Recognition of a bacterial DUF4375 protein by a nanobody

The target was a bacterial DUF4375 domain-containing protein: MQLIEIEPYFWELYEDSENIYLNVCINMSAVSWAKTICLDKQTIQQYQTQGKGFIDDLAKRIESSQFRKDYERFYSFPDASAEQKEGMLLAFNEYRAKQNLSHLT

The starting binder was a nanobody of 122 residues: DVQLVESGGGLVQPGGSLRLSCAASGRTSDIVNDGWFRQAPGKEREFIGAIWKRIGFAYYALSEKGRFTISRDNSKNTLYLQMNSLRPEDTAVYYCAATRSRRIRQSLFAYWGQGTLVTVSS

Modelled complex:
């Protein structure tokens, strides 16, 4: 599992040998959680051609769908598994460690 | 460095088929996308399509309407272009190219082969 792109405090993209995943941070007053999904081929291709701005817009729509509780009406991206989420956490922690090391050198 | 070598070009009749190969060598582990371009005489270089190496997803420019197929054999580190129903206007030098970017833009392709000539003529 590898972190491939990040919008700090909002979303991250991850890659393994089979799939691309999007993690969206949801903040609601005193509660925070994440929606973590596996992207389809067409969405991946839109990212490749339109870039980070496409993911930013998608993440905003996914975040709104969590507040409205209507995600399943508009999206069929399956949730990532617990094992996949563990791999994402390890990749994110590695990224954070490299950021701290680059600031010290 | 990455070295790309095309092969399989030649003379083919209209309606025929041809498969191009691109063998990659060197520091290829960081390559994310590789793909095909072509340049007809007197024309600008045209993007055909690319494949995300690790996950195997192919992206095509719309002009070909399914006549061309991009594939990879990761065990041989080789990219393929299968061309079917060939027409005289497909006559061009065909290039393979590679990028370390997850984005698909011509300016991001840093590694290029020498090209292989395809001639479609009776």

All structures and binding outcomes described here were computed rather than measured. Residues are numbered sequentially along each chain, not by an antibody scheme.

The site on the target joined an acidic stretch (Glu15, Asp16 and Glu18), a hydrophobic patch (Ile4, Ile20 and Ile44) and a helical face bearing Lys41, Gln45, Tyr47 and Gln48. The binder reached it mainly through CDR2 and CDR3, while Asn33 of CDR1 hydrogen-bonded to target Gln48. Each step mutated the best design so far, called the template, and was judged against it.

The first step assessed Arg54→His in CDR2, and the binder was predicted to underperform the template. The arginine had lain against target Glu15, Asp16 and Ser17, forming a salt bridge with Glu15. The variant could not be placed reliably. Histidine, shorter and mostly neutral, was probably a poorer partner for this acidic stretch.

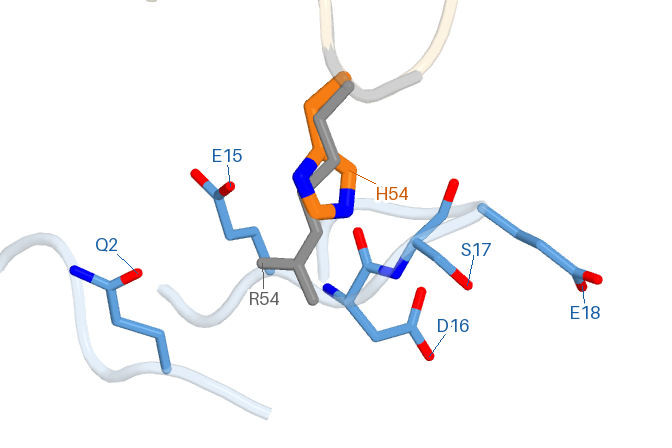
Arg54→His near target Glu15, Asp16 and Ser17, with the old side chain gray, the new one orange and target residues blue. These views use one predicted model apiece and draw its polar contacts as dashes; only those that persist from model to model count as bonds in the text.

The variant combining Trp52→Ala and Ala58→Thr was predicted to lower affinity sharply. Trp52 had covered the target's hydrophobic patch, touched Gln48 and hydrogen-bonded to Glu15, while the Ala58 backbone had bonded to target Gln45. No dependable binding geometry emerged. Loss of the large indole ring was a plausible cause, although the two mutations were not separated.

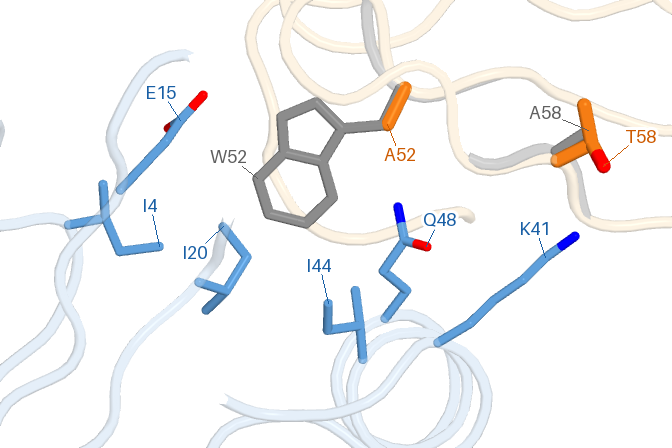
Trp52→Ala and Ala58→Thr laid onto the template's pose, with target Ile4, Glu15, Ile20, Lys41 and Ile44.

What Trp52→Gly did alone was greatly reduce predicted binding, leaving the binder's position uncertain. Glycine has no side chain to cover the target's isoleucines or bond to Glu15, so the result suggested that the tryptophan anchored the interface.

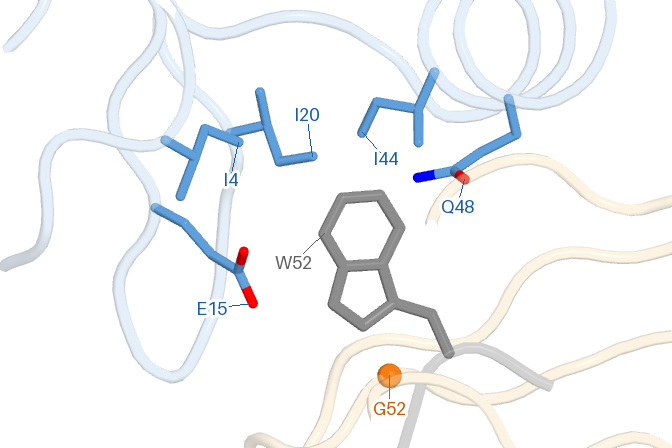
Trp52→Gly among target Ile4, Glu15, Ile20, Ile44 and Gln48.

Arg54→Tyr was assessed together with Arg102→Lys in CDR3, and predicted binding fell far below the template's. Both arginines had formed salt bridges with target Glu15, and Arg102 had also rested on Ile4. The variant gave no trustworthy complex. Tyrosine removed one positive charge and lysine shortened the reach of the other, and either could have contributed.

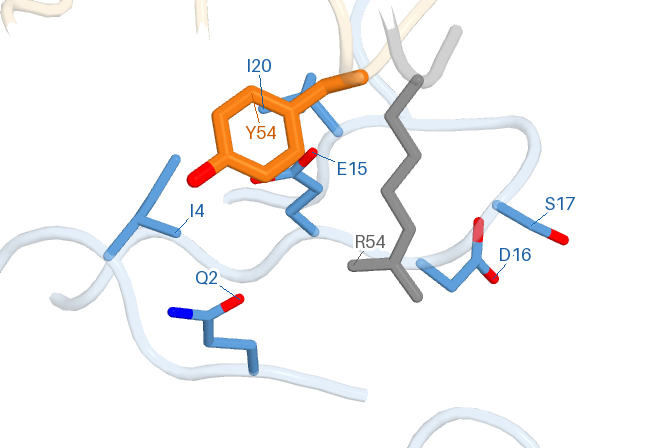
Arg54→Tyr laid onto the template's pose, beside target Glu15, Asp16 and Ser17.

The variant carrying Ile55→Val and Arg103→Asn had a much lower computed affinity. Ile55 had touched target Glu18 and Ile20. Arg103 had stretched across target Gln48 and Gly51, hydrogen-bonding to the backbone of Gln48 and Thr49. Both replacements were shorter and may have failed to reach these partners, but their contacts could not be established.

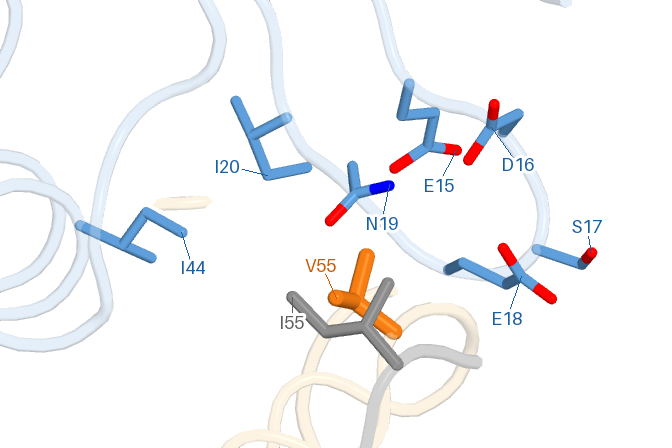
Ile55→Val beside target Glu18, Asn19 and Ile20.

The effect of Arg54→Gln was to reduce predicted binding. The modelled arrangement was again uncertain. Glutamine can donate hydrogen bonds but cannot replace a salt bridge to target Glu15, which suggested, as histidine had, that polarity alone was insufficient here.

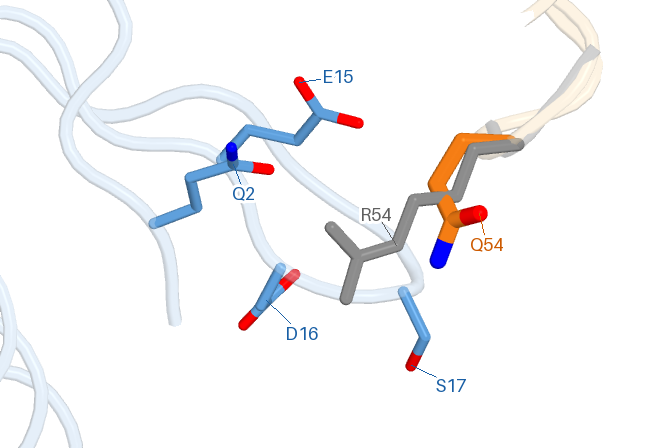
Arg54→Gln beside target Gln2, Glu15, Asp16 and Ser17.

When Arg103→Tyr was assessed, the binder was predicted to outperform the template. Tyrosine gave up the arginine's bonds to the target backbone but kept contact with Gln48 and Gly51, added packing against Tyr47 and hydrogen-bonded to Glu5. Binder Trp52 also reached Tyr47, while Arg102 lost its salt bridge. A rigid ring with a polar tip apparently repaid these losses, and the variant became the template.

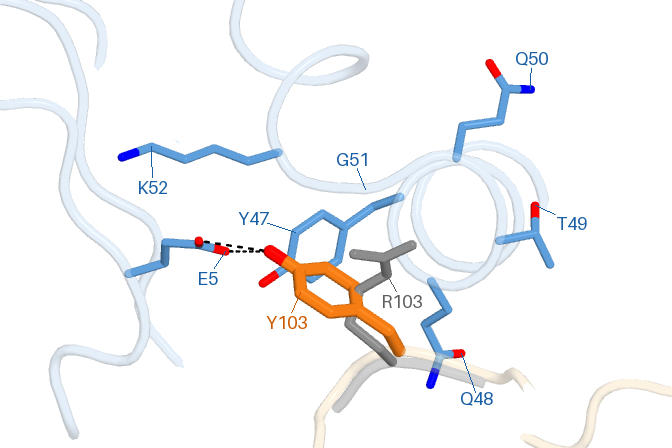
Arg103→Tyr among target Glu5, Tyr47, Gln48 and Gly51.

The Arg54→Lys variant was predicted to leave affinity about the same. In this template the arginine had hydrogen-bonded to target Gln2 and touched Glu15 and Asp16. Lysine formed a salt bridge with Glu15 and touched Ser17, while binder Trp52 lost its packing against Glu15. Positive charge seemed to matter more than the group carrying it. The template kept arginine.

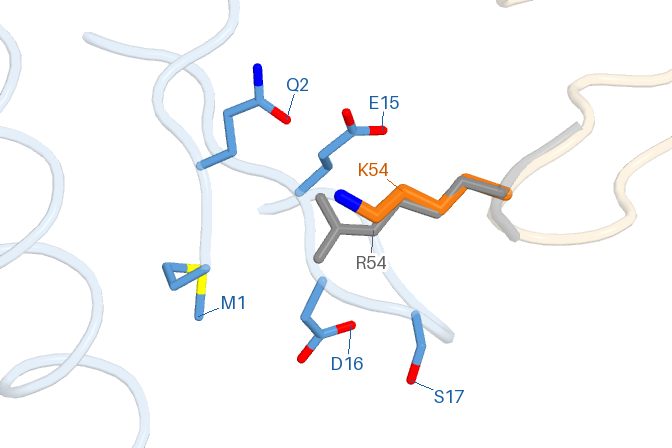
Arg54→Lys near target Gln2, Glu15, Asp16 and Ser17.

What Ile55→Leu and Arg105→Pro did together was cut predicted binding severely. Ile55 had fitted against target Glu18, Asn19 and Ile20, whereas Arg105 had no persistent partner on the target. No reliable placement was found. Altered branching might have spoiled the fit, or proline might have distorted CDR3.

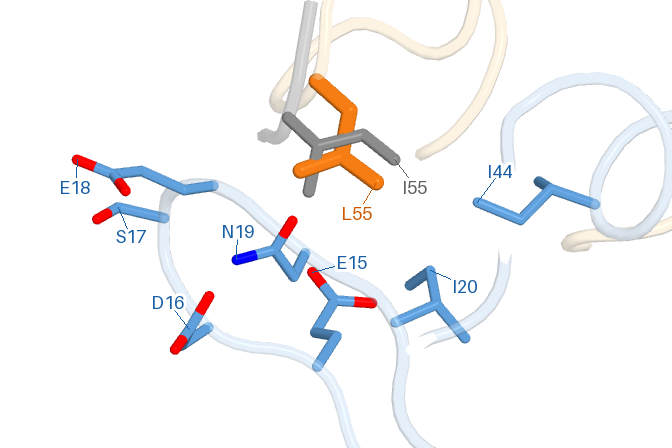
Ile55→Leu near target Glu18, Asn19 and Ile20.

The next step assessed Tyr103→Ala with Arg105→Glu, and the binder was predicted to fall far short of the template. Its orientation was unresolved. Alanine removed the ring that had reached target Glu5 and Tyr47, while glutamate reversed a charge on a binder facing an acidic site. Either change could have been costly.

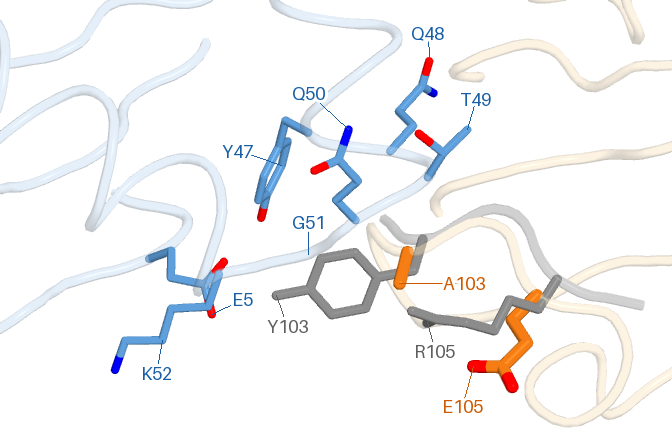
Tyr103→Ala and Arg105→Glu, with target Glu5, Tyr47, Gln48 and Gly51.

The variant pairing Arg102→Tyr with Tyr103→Arg was computed to have far lower affinity. Tyr102 stayed on target Ile4 and hydrogen-bonded to Glu15, but lacked the arginine's contact with Tyr47 and its bonds to Gln48 and the Ile4 backbone. The restored Arg103 regained its bonds to the target backbone at the expense of Glu5 and Tyr47. Binder Trp52 also lost packing against Glu15 and Tyr47. This general retreat from Tyr47 may have contributed to the decline.

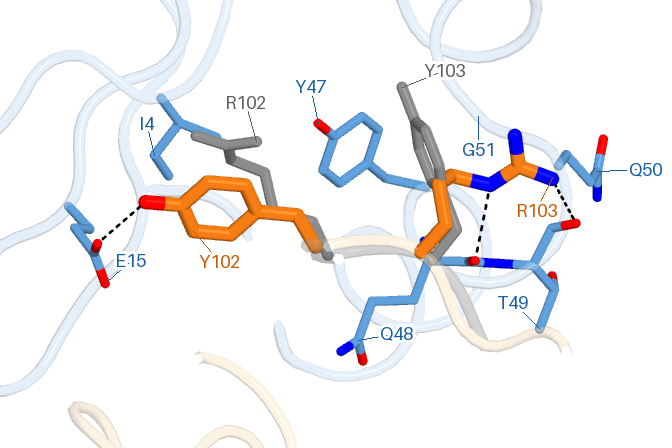
Arg102→Tyr and Tyr103→Arg, with target Ile4, Glu15, Tyr47 and Gln48.

On its own, Tyr103→Asn greatly reduced predicted binding, and no convincing complex formed in the model. Asparagine was presumably too short to reach target Glu5 and too small to cover Tyr47, Gln48 and Gly51 as the ring had.

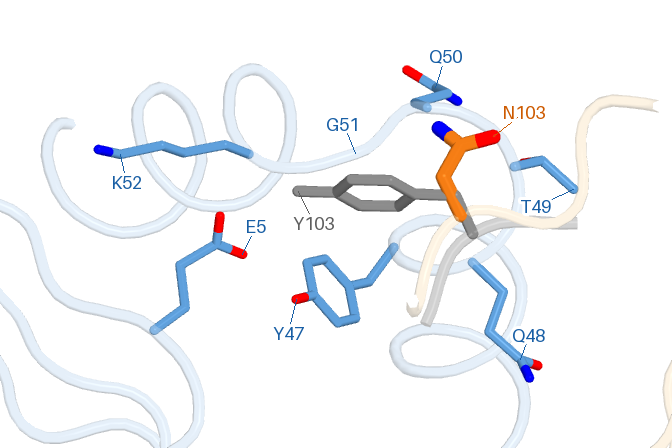
Tyr103→Asn among target Glu5, Tyr47, Gln48 and Gly51.

Arg102→Met was assessed next, and the binder underperformed the template in the prediction. Methionine preserved contact with target Tyr47 and the backbone's bond to Gln48, but lost both packing and a hydrogen bond at Ile4. Binder Arg54 gained a salt bridge to Glu15 and packing on Gln2, while Trp52 lost packing against Glu15. Position 102 appeared to benefit from a hydrogen-bonding tip.

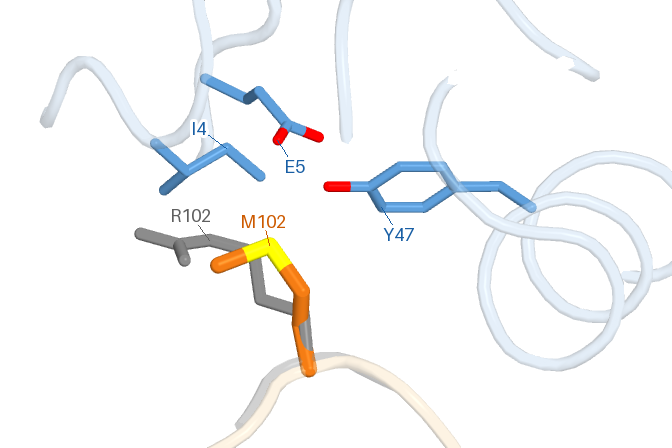
Arg102→Met beside target Ile4, Glu5 and Tyr47.

The Ile104→Leu variant was predicted to enhance affinity and became the template. Both residues lay against target Gln48 and shared a backbone-to-backbone hydrogen bond with it, so the contacts did not explain the gain.

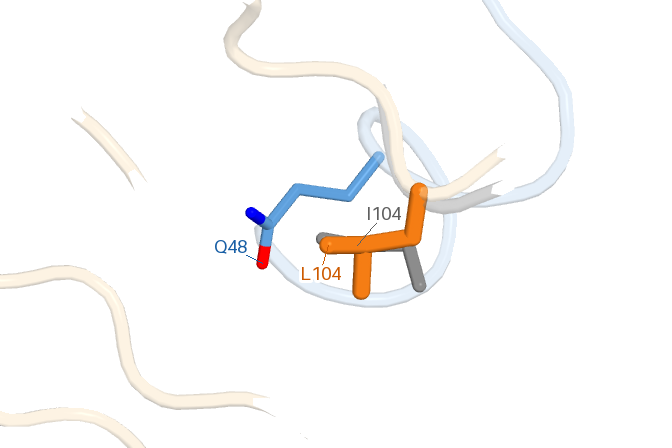
Ile104→Leu beside target Gln48.

What Tyr103→Asn did in the presence of Leu104 was, once more, reduce predicted binding steeply. The ring that had linked target Glu5 to Tyr47, Gln48 and Gly51 was gone, and the binder could not be positioned with confidence. The neighboring leucine evidently did not compensate.

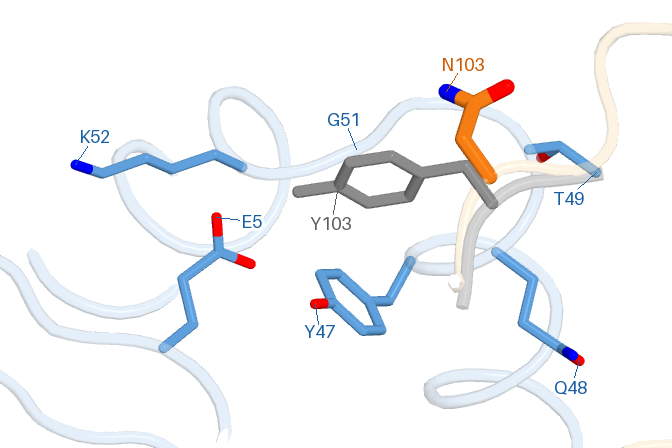
Tyr103→Asn near target Glu5, Tyr47, Gln48 and Lys52.

Phe57→Trp and Arg102→Tyr were assessed together, and the binder was predicted to outperform the template by a wide margin. Phe57 had touched target Lys41 and Ile44, and the larger indole extended this to Ile20 and Asp40. Arg102, which in this template again had a salt bridge to target Glu15, gave way to a ring that both packed against Glu15 and hydrogen-bonded to it. Its contacts with Ile4 and Gln48 survived, although binder Arg54 lost its bond to Gln2. Broader aromatic coverage probably helped, but neither mutation could be credited alone. Both entered the template.

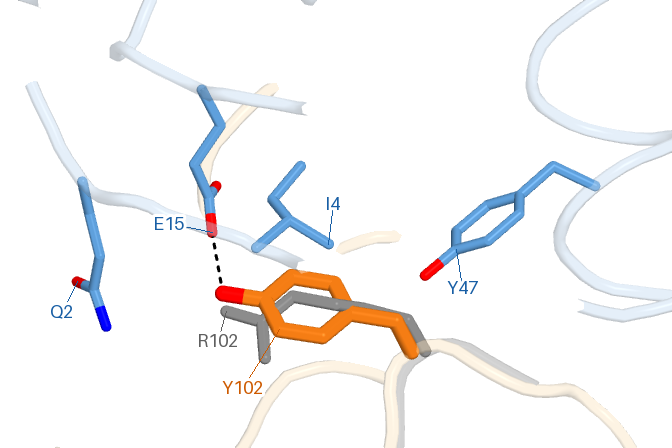
Arg102→Tyr among target Gln2, Ile4, Glu15 and Tyr47.

The Ala58→Tyr variant had lower predicted affinity. Its backbone kept the hydrogen bond to target Gln45 and added one to Lys41. Binder Arg54 also gained a bond to Gln2, and Tyr103 one to the backbone of target Lys52. These additions left the decline unexplained, and showed that more hydrogen bonds need not mean a better design.

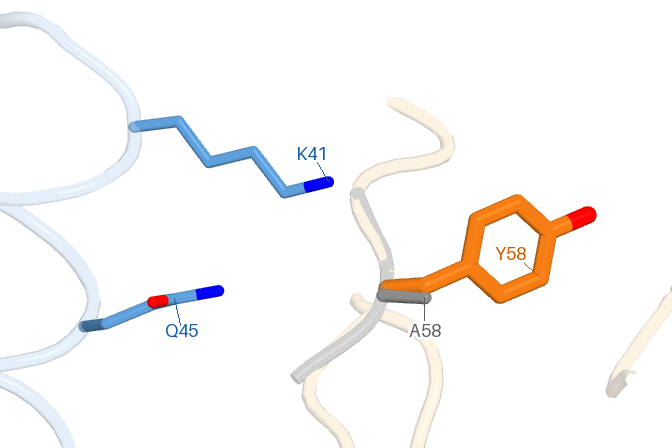
Ala58→Tyr beside target Lys41 and Gln45.

The joint effect of Trp52→Thr and Ile55→Tyr was to reduce predicted binding. Where tryptophan had spanned the hydrophobic patch, threonine only grazed target Gln48. Tyr55 kept the isoleucine's contacts and added hydrogen bonds to target Glu15 and the backbone of Asp16 and Asn19. Nearby, binder Arg54 formed a salt bridge with Glu15 and Tyr102 reached Ile20, but Trp57 lost Ile20 and Asp40. The new contacts may have partly offset the missing indole, but neither mutation was kept.

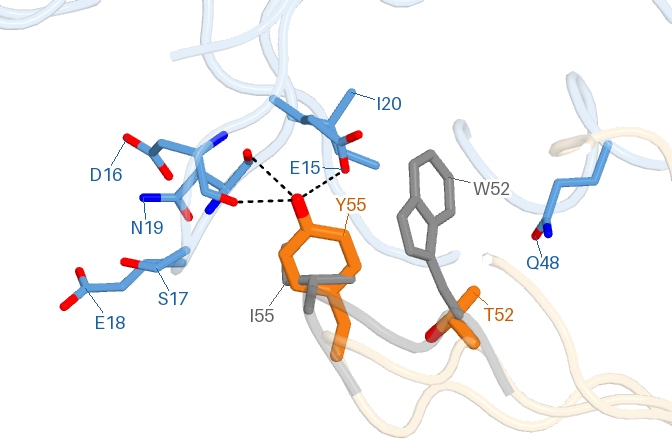
Trp52→Thr and Ile55→Tyr, with target Glu15, Asp16, Asn19, Ile20 and Gln48.

The best design carried Phe57→Trp, Arg102→Tyr, Arg103→Tyr and Ile104→Leu. It had a confidently modelled interface and was predicted to bind far better than the starting nanobody. Its sequence was: DVQLVESGGGLVQPGGSLRLSCAASGRTSDIVNDGWFRQAPGKEREFIGAIWKRIGWAYYALSEKGRFTISRDNSKNTLYLQMNSLRPEDTAVYYCAATRSYYLRQSLFAYWGQGTLVTVSS

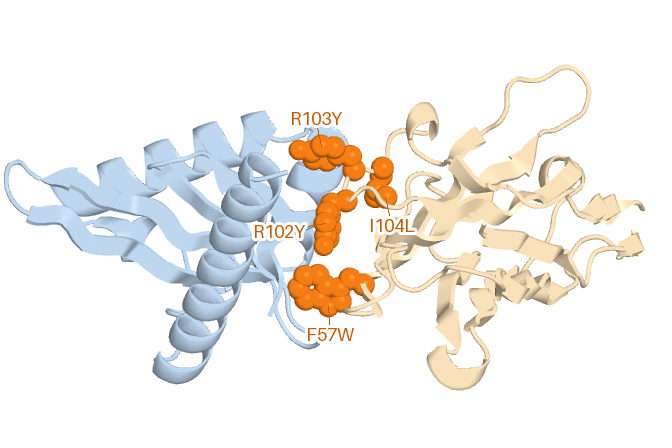
The whole final complex, with the target pale blue, the binder pale orange and the side chains that differ from the start as orange spheres.

Against this target, the predictions favored large aromatic side chains, several of which also made hydrogen bonds. On the binder, Trp52 covered the hydrophobic patch and bonded to Glu15, while Tyr103 linked Glu5 to the helical face. Trp57 and Tyr102 were favored as a pair alongside Tyr103. Position 54 did best with arginine or lysine facing the acidic stretch, and position 104 with leucine against target Gln48. Ile55 packed beside them on the target's loop, though it was never varied alone. The predictions argued against small residues at 52 or 103, neutral ones at 54, methionine at 102 and tyrosine at 58. Proline and glutamate at 105 remained suspect, having appeared only in unfavorable pairs.